# Nanobody mutations at the interface with a cofactor biosynthesis protein

The target is a dinitrogenase iron-molybdenum cofactor biosynthesis domain-containing protein from Chloroflexota.

Target sequence: MKIAFPTNNGTTINRHFGQATHFLIVELDDNRQEISRNLVPKMHHGSHNSHNGNGHHGPHQAMFAPLQGCQIVIAGGMGSPAAQAIEQMGLTLLLTRASNINQALQAWQNNTLTNEPALVHAPGHHRH

Starting nanobody, numbered sequentially: QVQLQESGGGLEQAGDSLRLSCAASGLTSSNFVIGWFRQAPGKEREFVAYIYWNVDSTYYTNSVKGRFTISRDNAKNTVYLQMNSLKPEDTAVYYCARAPAGGLLLDPDYYDYWGQGTQVTVSS

The predicted pose of the binder on its target:
């Protein structure tokens, strides 16, 4: 299985999903032990203007294309549109205040990762 | 309101197989897990297995790993626990429960909805 973390550096979770430049994609075996990890650039939709522009998934799905084949996204926060897009891909979204990717991964492996749905927010950044 | 109903418990001999069902209703999202817990006489409720509703991610307590299989049928809103190679130590009331995805999934206090339980008895 594969878990994706929005990040700029492969070490810390970027707390604003839209500002993340990469995904760290961690592959795990059936015992939840890490097989490999890859730091993958988050594709900027429209940055490669092919003129045929027929992105079968639309601009927001092109930005999420690296998440294909993943099962879980562990993030620090995002807007409602991004959360909805991840859910529409059939992925599980987990939201954490943990900042370190390895700590968040270990917490998930050990069944101690706290999930905080309130980290999905509307414009204006008010959370209650 | 989320409601859970277990079925399929019974009296078995050691080495037999049994399948439990957990029928769910009132589910309003897909970002949760269904877990199985069990409670033997005089013991506290203990974790058995869980499955994510949205993805095929499962987890088992060590004593059942390789003998028990948790699965789901989302079209029927049902989770199954296939119990093979039953042992007398598996004798318990089995409960299904729901929790938000992530979190303290081995801790029964993390689960916010519970079924009424189904008895499984395994004779030696």
């Amino acid at each position: 299985m594969k878990i994706a973390f929005p990040t700029n550096n492969g070490t810390t979770i970027n707390r604003h999903f839209g500002q993340a430049t990469h995904f760290l994609i961690v592959e795990l075996d059936d015992n939840r032990q890490e097989i490999s990890r890859n730091l993958v650039p988050k594709m900027h939709h429209g940055s490669h203007n092919s003129h045929n522009g027929n992105g079968h998934h639309g601009p927001h799905q092109a930005m999420f294309a690296p998440l294909q084949g993943c099962q879980i996204v562990i993030a620090g926060g995002m807007g409602s549109p991004a959360a909805q897009a991840i859910e529409q891909m059939g992925l599980t979204l987990l939201l954490t205040r943990a900042s370190n990717i390895n700590q968040a991964l270990q917490a998930w492996q050990n069944n101690t990762l706290t999930n905080e749905p309130a980290l999905v927010h509307a414009p204006g950044h008010h959370r209650h | 309101q989320v409601q859970l109903q277990e079925s399929g418990g019974g009296l078995e001999q050691a080495g037999d197989s049994l399948r439990l069902s957990c029928a769910a209703s009132g589910l309003t999202s897909s970002n949760f897990v269904i877990g199985w817990f069990r409670q033997a006489p005089g013991k506290e409720r203990e974790f058995v297995a869980y499955i994510y509703w949205n993805v095929d991610s499962t987890y088992y307590t060590n004593s059942v790993k390789g003998r028990f299989t948790i699965s789901r049928d989302n079209a029927k809103n049902t989770v199954y626990l296939q119990m093979n190679s039953l042992k007398p130590e598996d004798t318990a009331v089995y409960y299904c429960a729901r929790a938000p995805a992530g979190g303290l999934l081995l801790d029964p206090d993390y689960y916010d909805y519970w079924g009424q339980g189904t008895q499984v008895t395994v004779s030696s």

All structures are computed, and changes in binding reflect how a model rates each predicted interface, not measurements.

## Contacts across the three binding loops

The first candidate, F32L+L105A, scores below the starting design, which remains the baseline. Binder F32 in CDR1 has no consistent target partner, and L105 in CDR3 only grazes target N111. The mutant cannot be placed reliably, and these sparse contacts do not explain why.

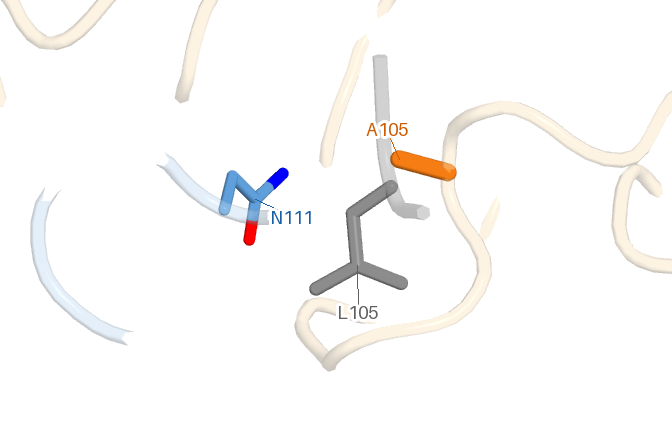
L105A beside target N111, with the old side chain in gray, the new one in orange and target residues in blue. Dashes in these pictures mark polar contacts in a single prediction; the text goes by what most predictions agree on, which may be fewer bonds.

N31S+Y52W+Y59W is disfavored by the calculation. In the baseline, binder N31 hydrogen-bonds to the backbone of target L93. In CDR2, Y52 rests on target T92 and bonds to W108, while binder Y59 lies against target R32. Tryptophan is bulkier and lacks tyrosine's hydroxyl, but no dependable pose emerges and no single mutation can be blamed.

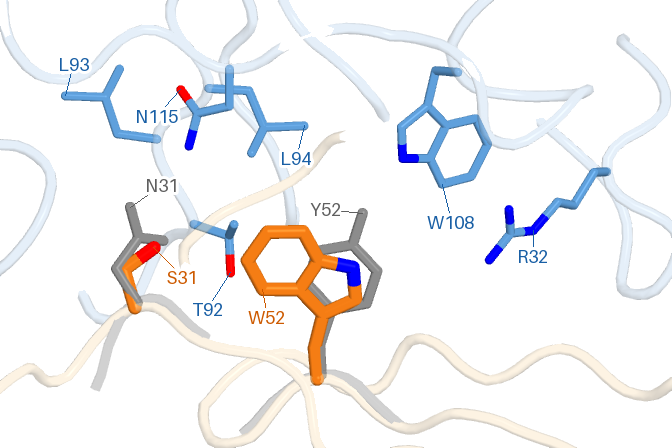
Y52W and N31S, overlaid on the baseline pose, near target R32, T92, L93 and W108.

Y50D+T58S+L104F is expected to enhance affinity and becomes the baseline. In CDR2, D50 keeps the tyrosine's hydrogen bond to target N111 but not that to R32, and position 58 still only brushes target R32. In CDR3, F104 retains packing against target T112 and takes over a backbone bond to target L113 from binder G103. Binder N31 switches to target T92, and A101 loses its bond to target N115. The gain cannot be assigned to one mutation.

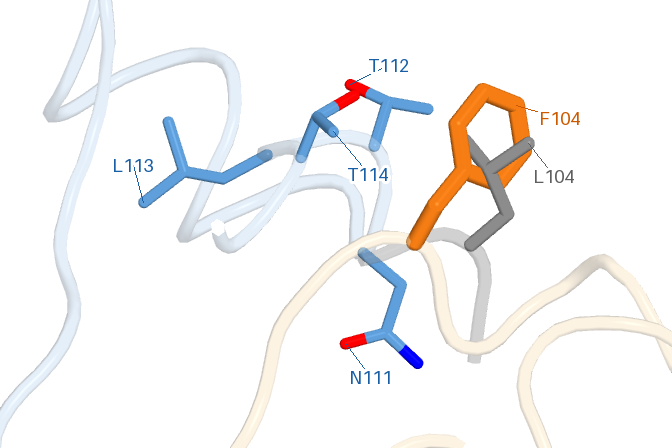
L104F alongside target N111, T112, L113 and T114.

## CDR1 position 31 and the target strands

N31L scores above the baseline and is carried forward. The asparagine's hydrogen bond and packing with target T92 give way to leucine packing against target I72. Binder Y52 gains contacts with target M1 and R32, and the binder S57 backbone bonds to target R32. A hydrophobic contact at I72 may therefore help seat CDR2 as well.

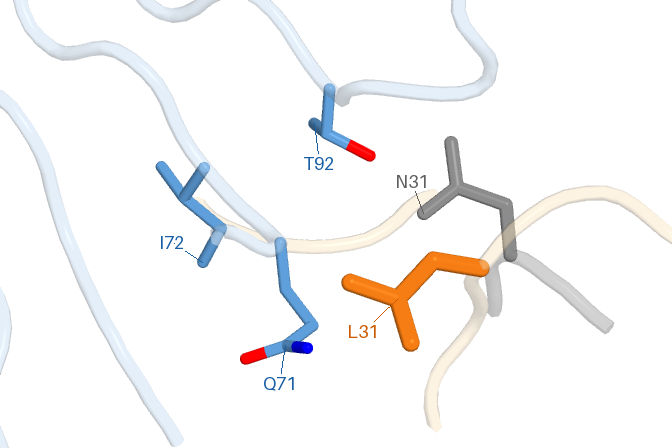
N31L near target Q71, I72 and T92, with the old binder overlaid on the new pose.

The double reversion L31N+D50Y is strongly disfavored. It removes both the leucine at target I72 and the aspartate, which in this baseline forms a salt bridge with target R32 besides bonding to N111. Either loss could matter, but the mutant's placement is uncertain.

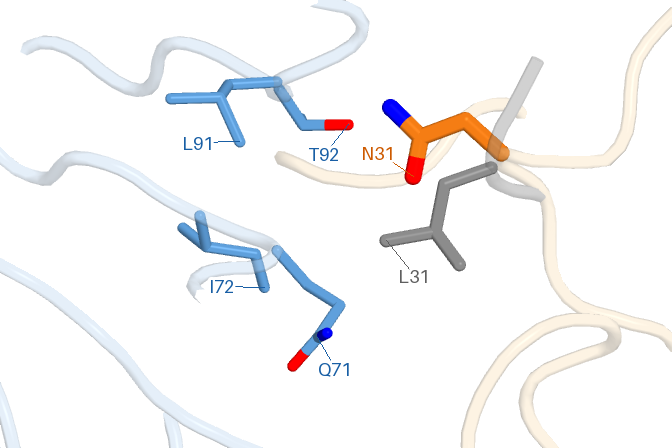
L31N, overlaid on the baseline pose, near target Q71, I72, L91 and T92.

L31I+G103P scores far below the baseline. Isoleucine changes the shape presented to target I72, while proline constrains CDR3 where glycine skims target L94, N111 to L113, and N115. Without a credible pose, the two effects remain conjecture.

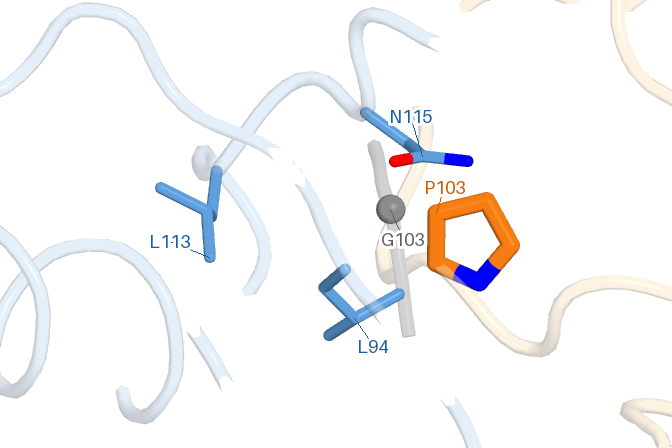
G103P near target L94, L113 and N115.

For L31N+G102Q, a large reduction in affinity is predicted. Binder position 31 leaves target I72 to hydrogen-bond with T92. In CDR3, Q102 reaches target N115, whereas glycine lightly touched L94 and W108. Binder Y52 loses its packing against target M1, R32 and W108, which suggests that the disturbance spreads to CDR2.

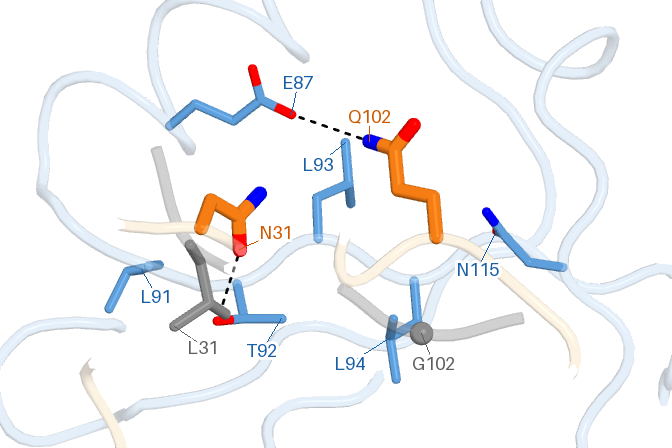
G102Q and L31N near target T92, L94 and N115, with the old binder overlaid on the new pose.

L31V alone is expected to reduce affinity sharply. Valine settles against target T92 instead of I72, and CDR2 loses contacts from Y52 to target M1, S57 to target R32 and S58 to target D30. Hydrophobicity alone seems insufficient here, and leucine's longer reach probably matters.

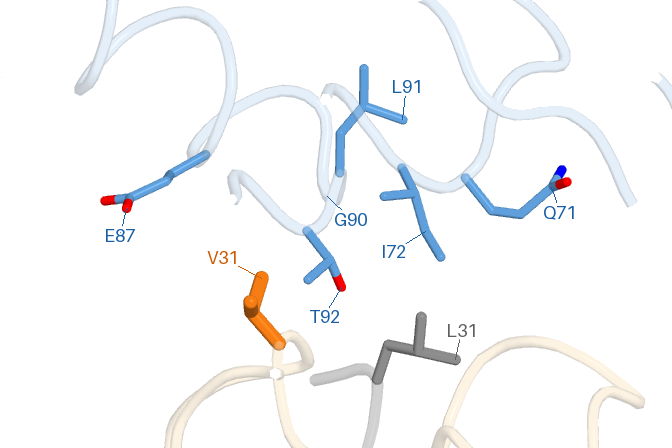
L31V among target Q71, I72, L91 and T92.

## CDR2 and CDR3 around target R32 and L113

The calculation strongly disfavors Y52N+Y110R. Binder Y52 lies against target M1, R32 and W108 and hydrogen-bonds to W108, whereas Y110 in CDR3 has no persistent partner. Losing the Y52 ring is the likelier cause, although the mutations are not separated and no reliable complex results.

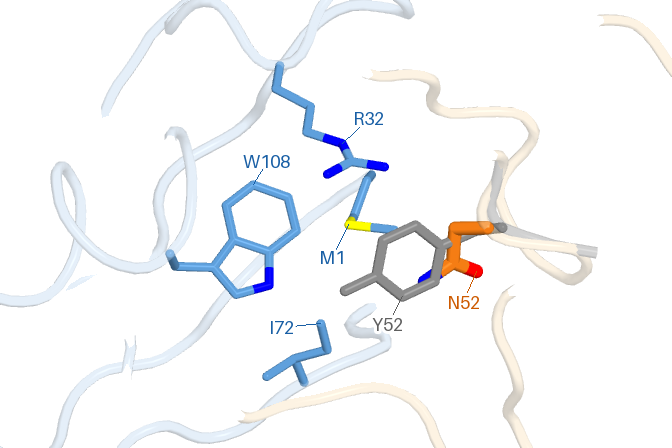
Y52N, overlaid on the baseline pose, among target M1, R32, I72 and W108.

S58T+F104R is favored and becomes the new baseline. The restored T58 keeps the serine's hydrogen bonds to the backbone of target D30. Binder R104 preserves the backbone bond with target L113, but its long side chain lies against T114 instead of T112. Binder Y52 also gains target I72, and A101 gains target T92. No new salt bridge appears, so packing may explain the pair's benefit better than charge.

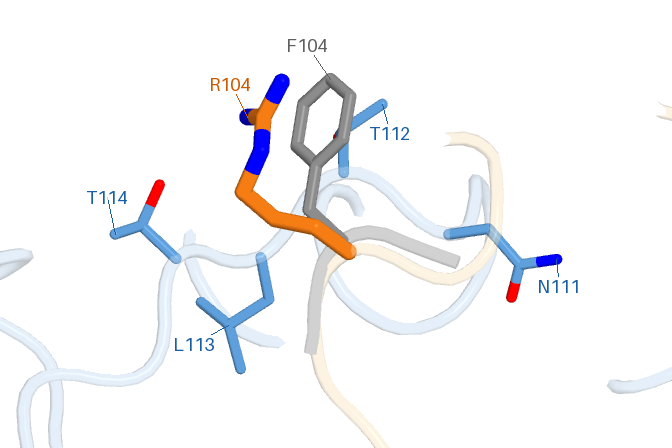
F104R alongside target N111, T112, L113 and T114.

G102M scores below this baseline. Methionine contacts target L94 and N115, where glycine only brushed L94 and W108. However, binder A101 leaves target T92, and R104 loses its backbone bond to target L113. The added bulk appears to displace its CDR3 neighbors.

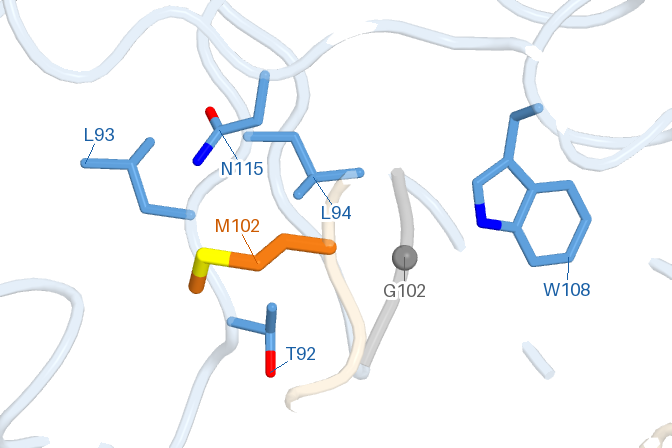
G102M near target T92, L94, W108 and N115.

S57P is expected to reduce affinity substantially. This CDR2 serine hydrogen-bonds to target R32 through both backbone and side chain. Proline, with neither an amide hydrogen nor a hydroxyl, merely rests against target M1 and R32. The lost bonds are a plausible cause, perhaps compounded by binder D56 approaching the like-charged target D30. Binder Y52 also leaves target I72.

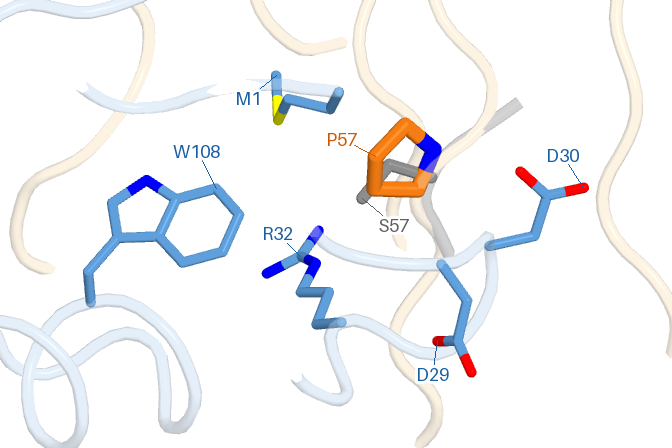
S57P near target M1, D30, R32 and W108.

Y52W+G103E falls far below the baseline. Tryptophan may fit poorly in the tyrosine's site among target M1, R32, I72 and W108, while glutamate adds bulk and charge where glycine passes target L94 and L113. The pose is too uncertain to confirm either idea.

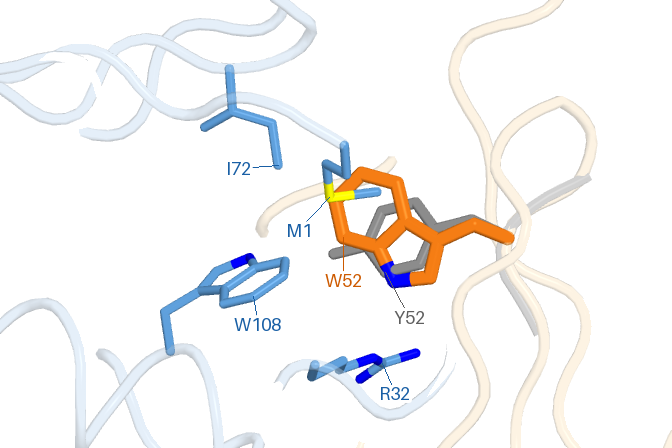
Y52W, overlaid on the baseline pose, among target M1, R32, I72 and W108.

D50T+V55I+G103V is heavily disfavored. Threonine cannot form the salt bridge to target R32, isoleucine enlarges a CDR2 side chain that sits against target M1 and Q71, and valine may crowd CDR3 near target L113. No convincing binding mode is found, and the individual contributions are unresolved.

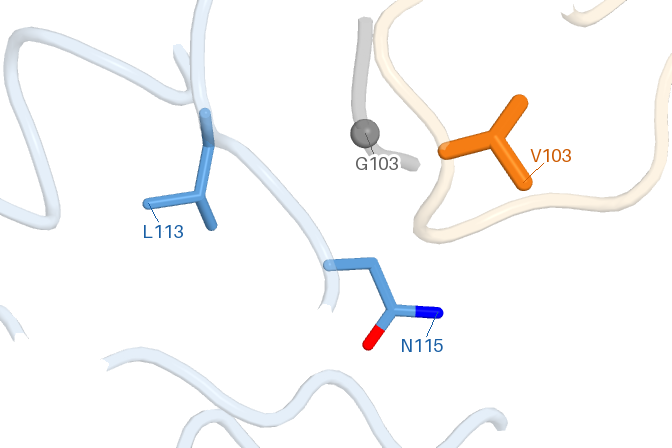
G103V, overlaid on the baseline pose, near target L113 and N115.

D56E leaves predicted affinity essentially unchanged and is not retained. Either acidic side chain at this CDR2 position only grazes target D30. Binder Y52 loses its contact with target I72, suggesting that this particular contact is dispensable.

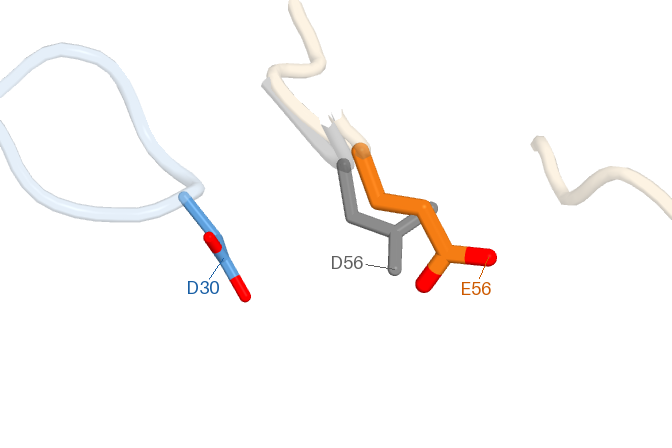
D56E beside target D30.

## CDR3 along target L113 and T114

G103I+R104S is expected to weaken binding greatly. Isoleucine reaches target N115 in place of glycine's glancing contacts, while serine keeps the backbone bond to target L113 but gives up T114. Binder A101 also loses target T92. As with G102M, a new contact at target N115 apparently fails to offset losses nearby.

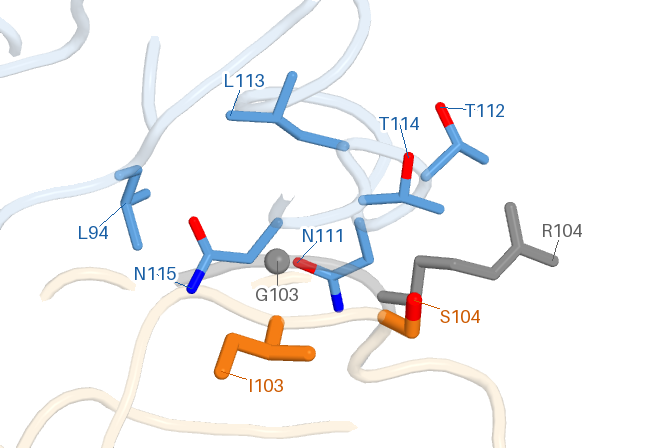
R104S and G103I near target L94, L113, T114 and N115.

R104G scores below the baseline. The backbone bond to target L113 survives, but packing against T114 disappears. This single mutation suggests that the arginine side chain itself contributes, through that packing or by limiting loop flexibility.

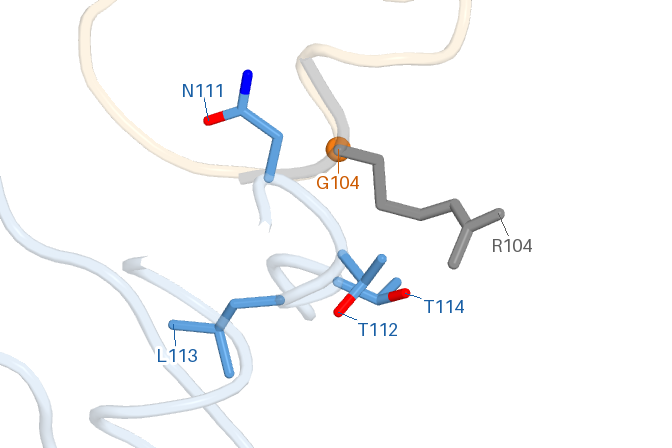
R104G alongside target N111, T112, L113 and T114.

## The whole interface

The best design is N31L+Y50D+L104R relative to the starting nanobody, with position 58 back at threonine. It scores far above the start, although its predicted interface is only moderately confident.

Final nanobody: QVQLQESGGGLEQAGDSLRLSCAASGLTSSLFVIGWFRQAPGKEREFVADIYWNVDSTYYTNSVKGRFTISRDNAKNTVYLQMNSLKPEDTAVYYCARAPAGGRLLDPDYYDYWGQGTQVTVSS

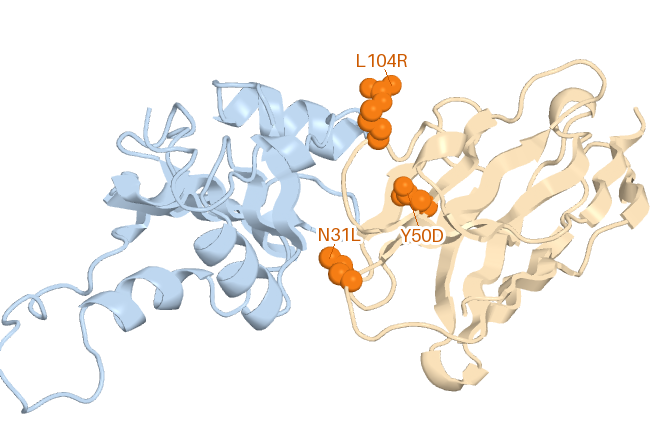
The final complex, with the target in pale blue, the binder in pale orange and side chains that differ from the start as orange spheres.

In CDR1, the predictions favor leucine at position 31, where it reaches target I72 and outperforms both asparagine and valine in single comparisons. In CDR2, they favor a group of residues around target R32: acidic D50 for the salt bridge, S57 for hydrogen bonds, and aromatic Y52 and Y59 for packing, with Y52 also bonding to target W108. Binder V55 covers target M1 and Q71, and T58 bonds to the backbone of target D30. Of these CDR2 residues, only S57 is tested alone.

In CDR3, the favored arrangement pairs the backbone of positions 104 and 105 with target L113 and N111, and lays the long side chain of R104 against target T114. Binder A101 meets target T92, and L105 and L106 rest on target N111.

The predictions argue against proline at binder position 57, larger residues at 102 and, on the evidence of combined mutations only, replacing Y52 or G103. Extra packing is disfavored where it comes at the cost of the hydrogen bonds to target R32 or L113.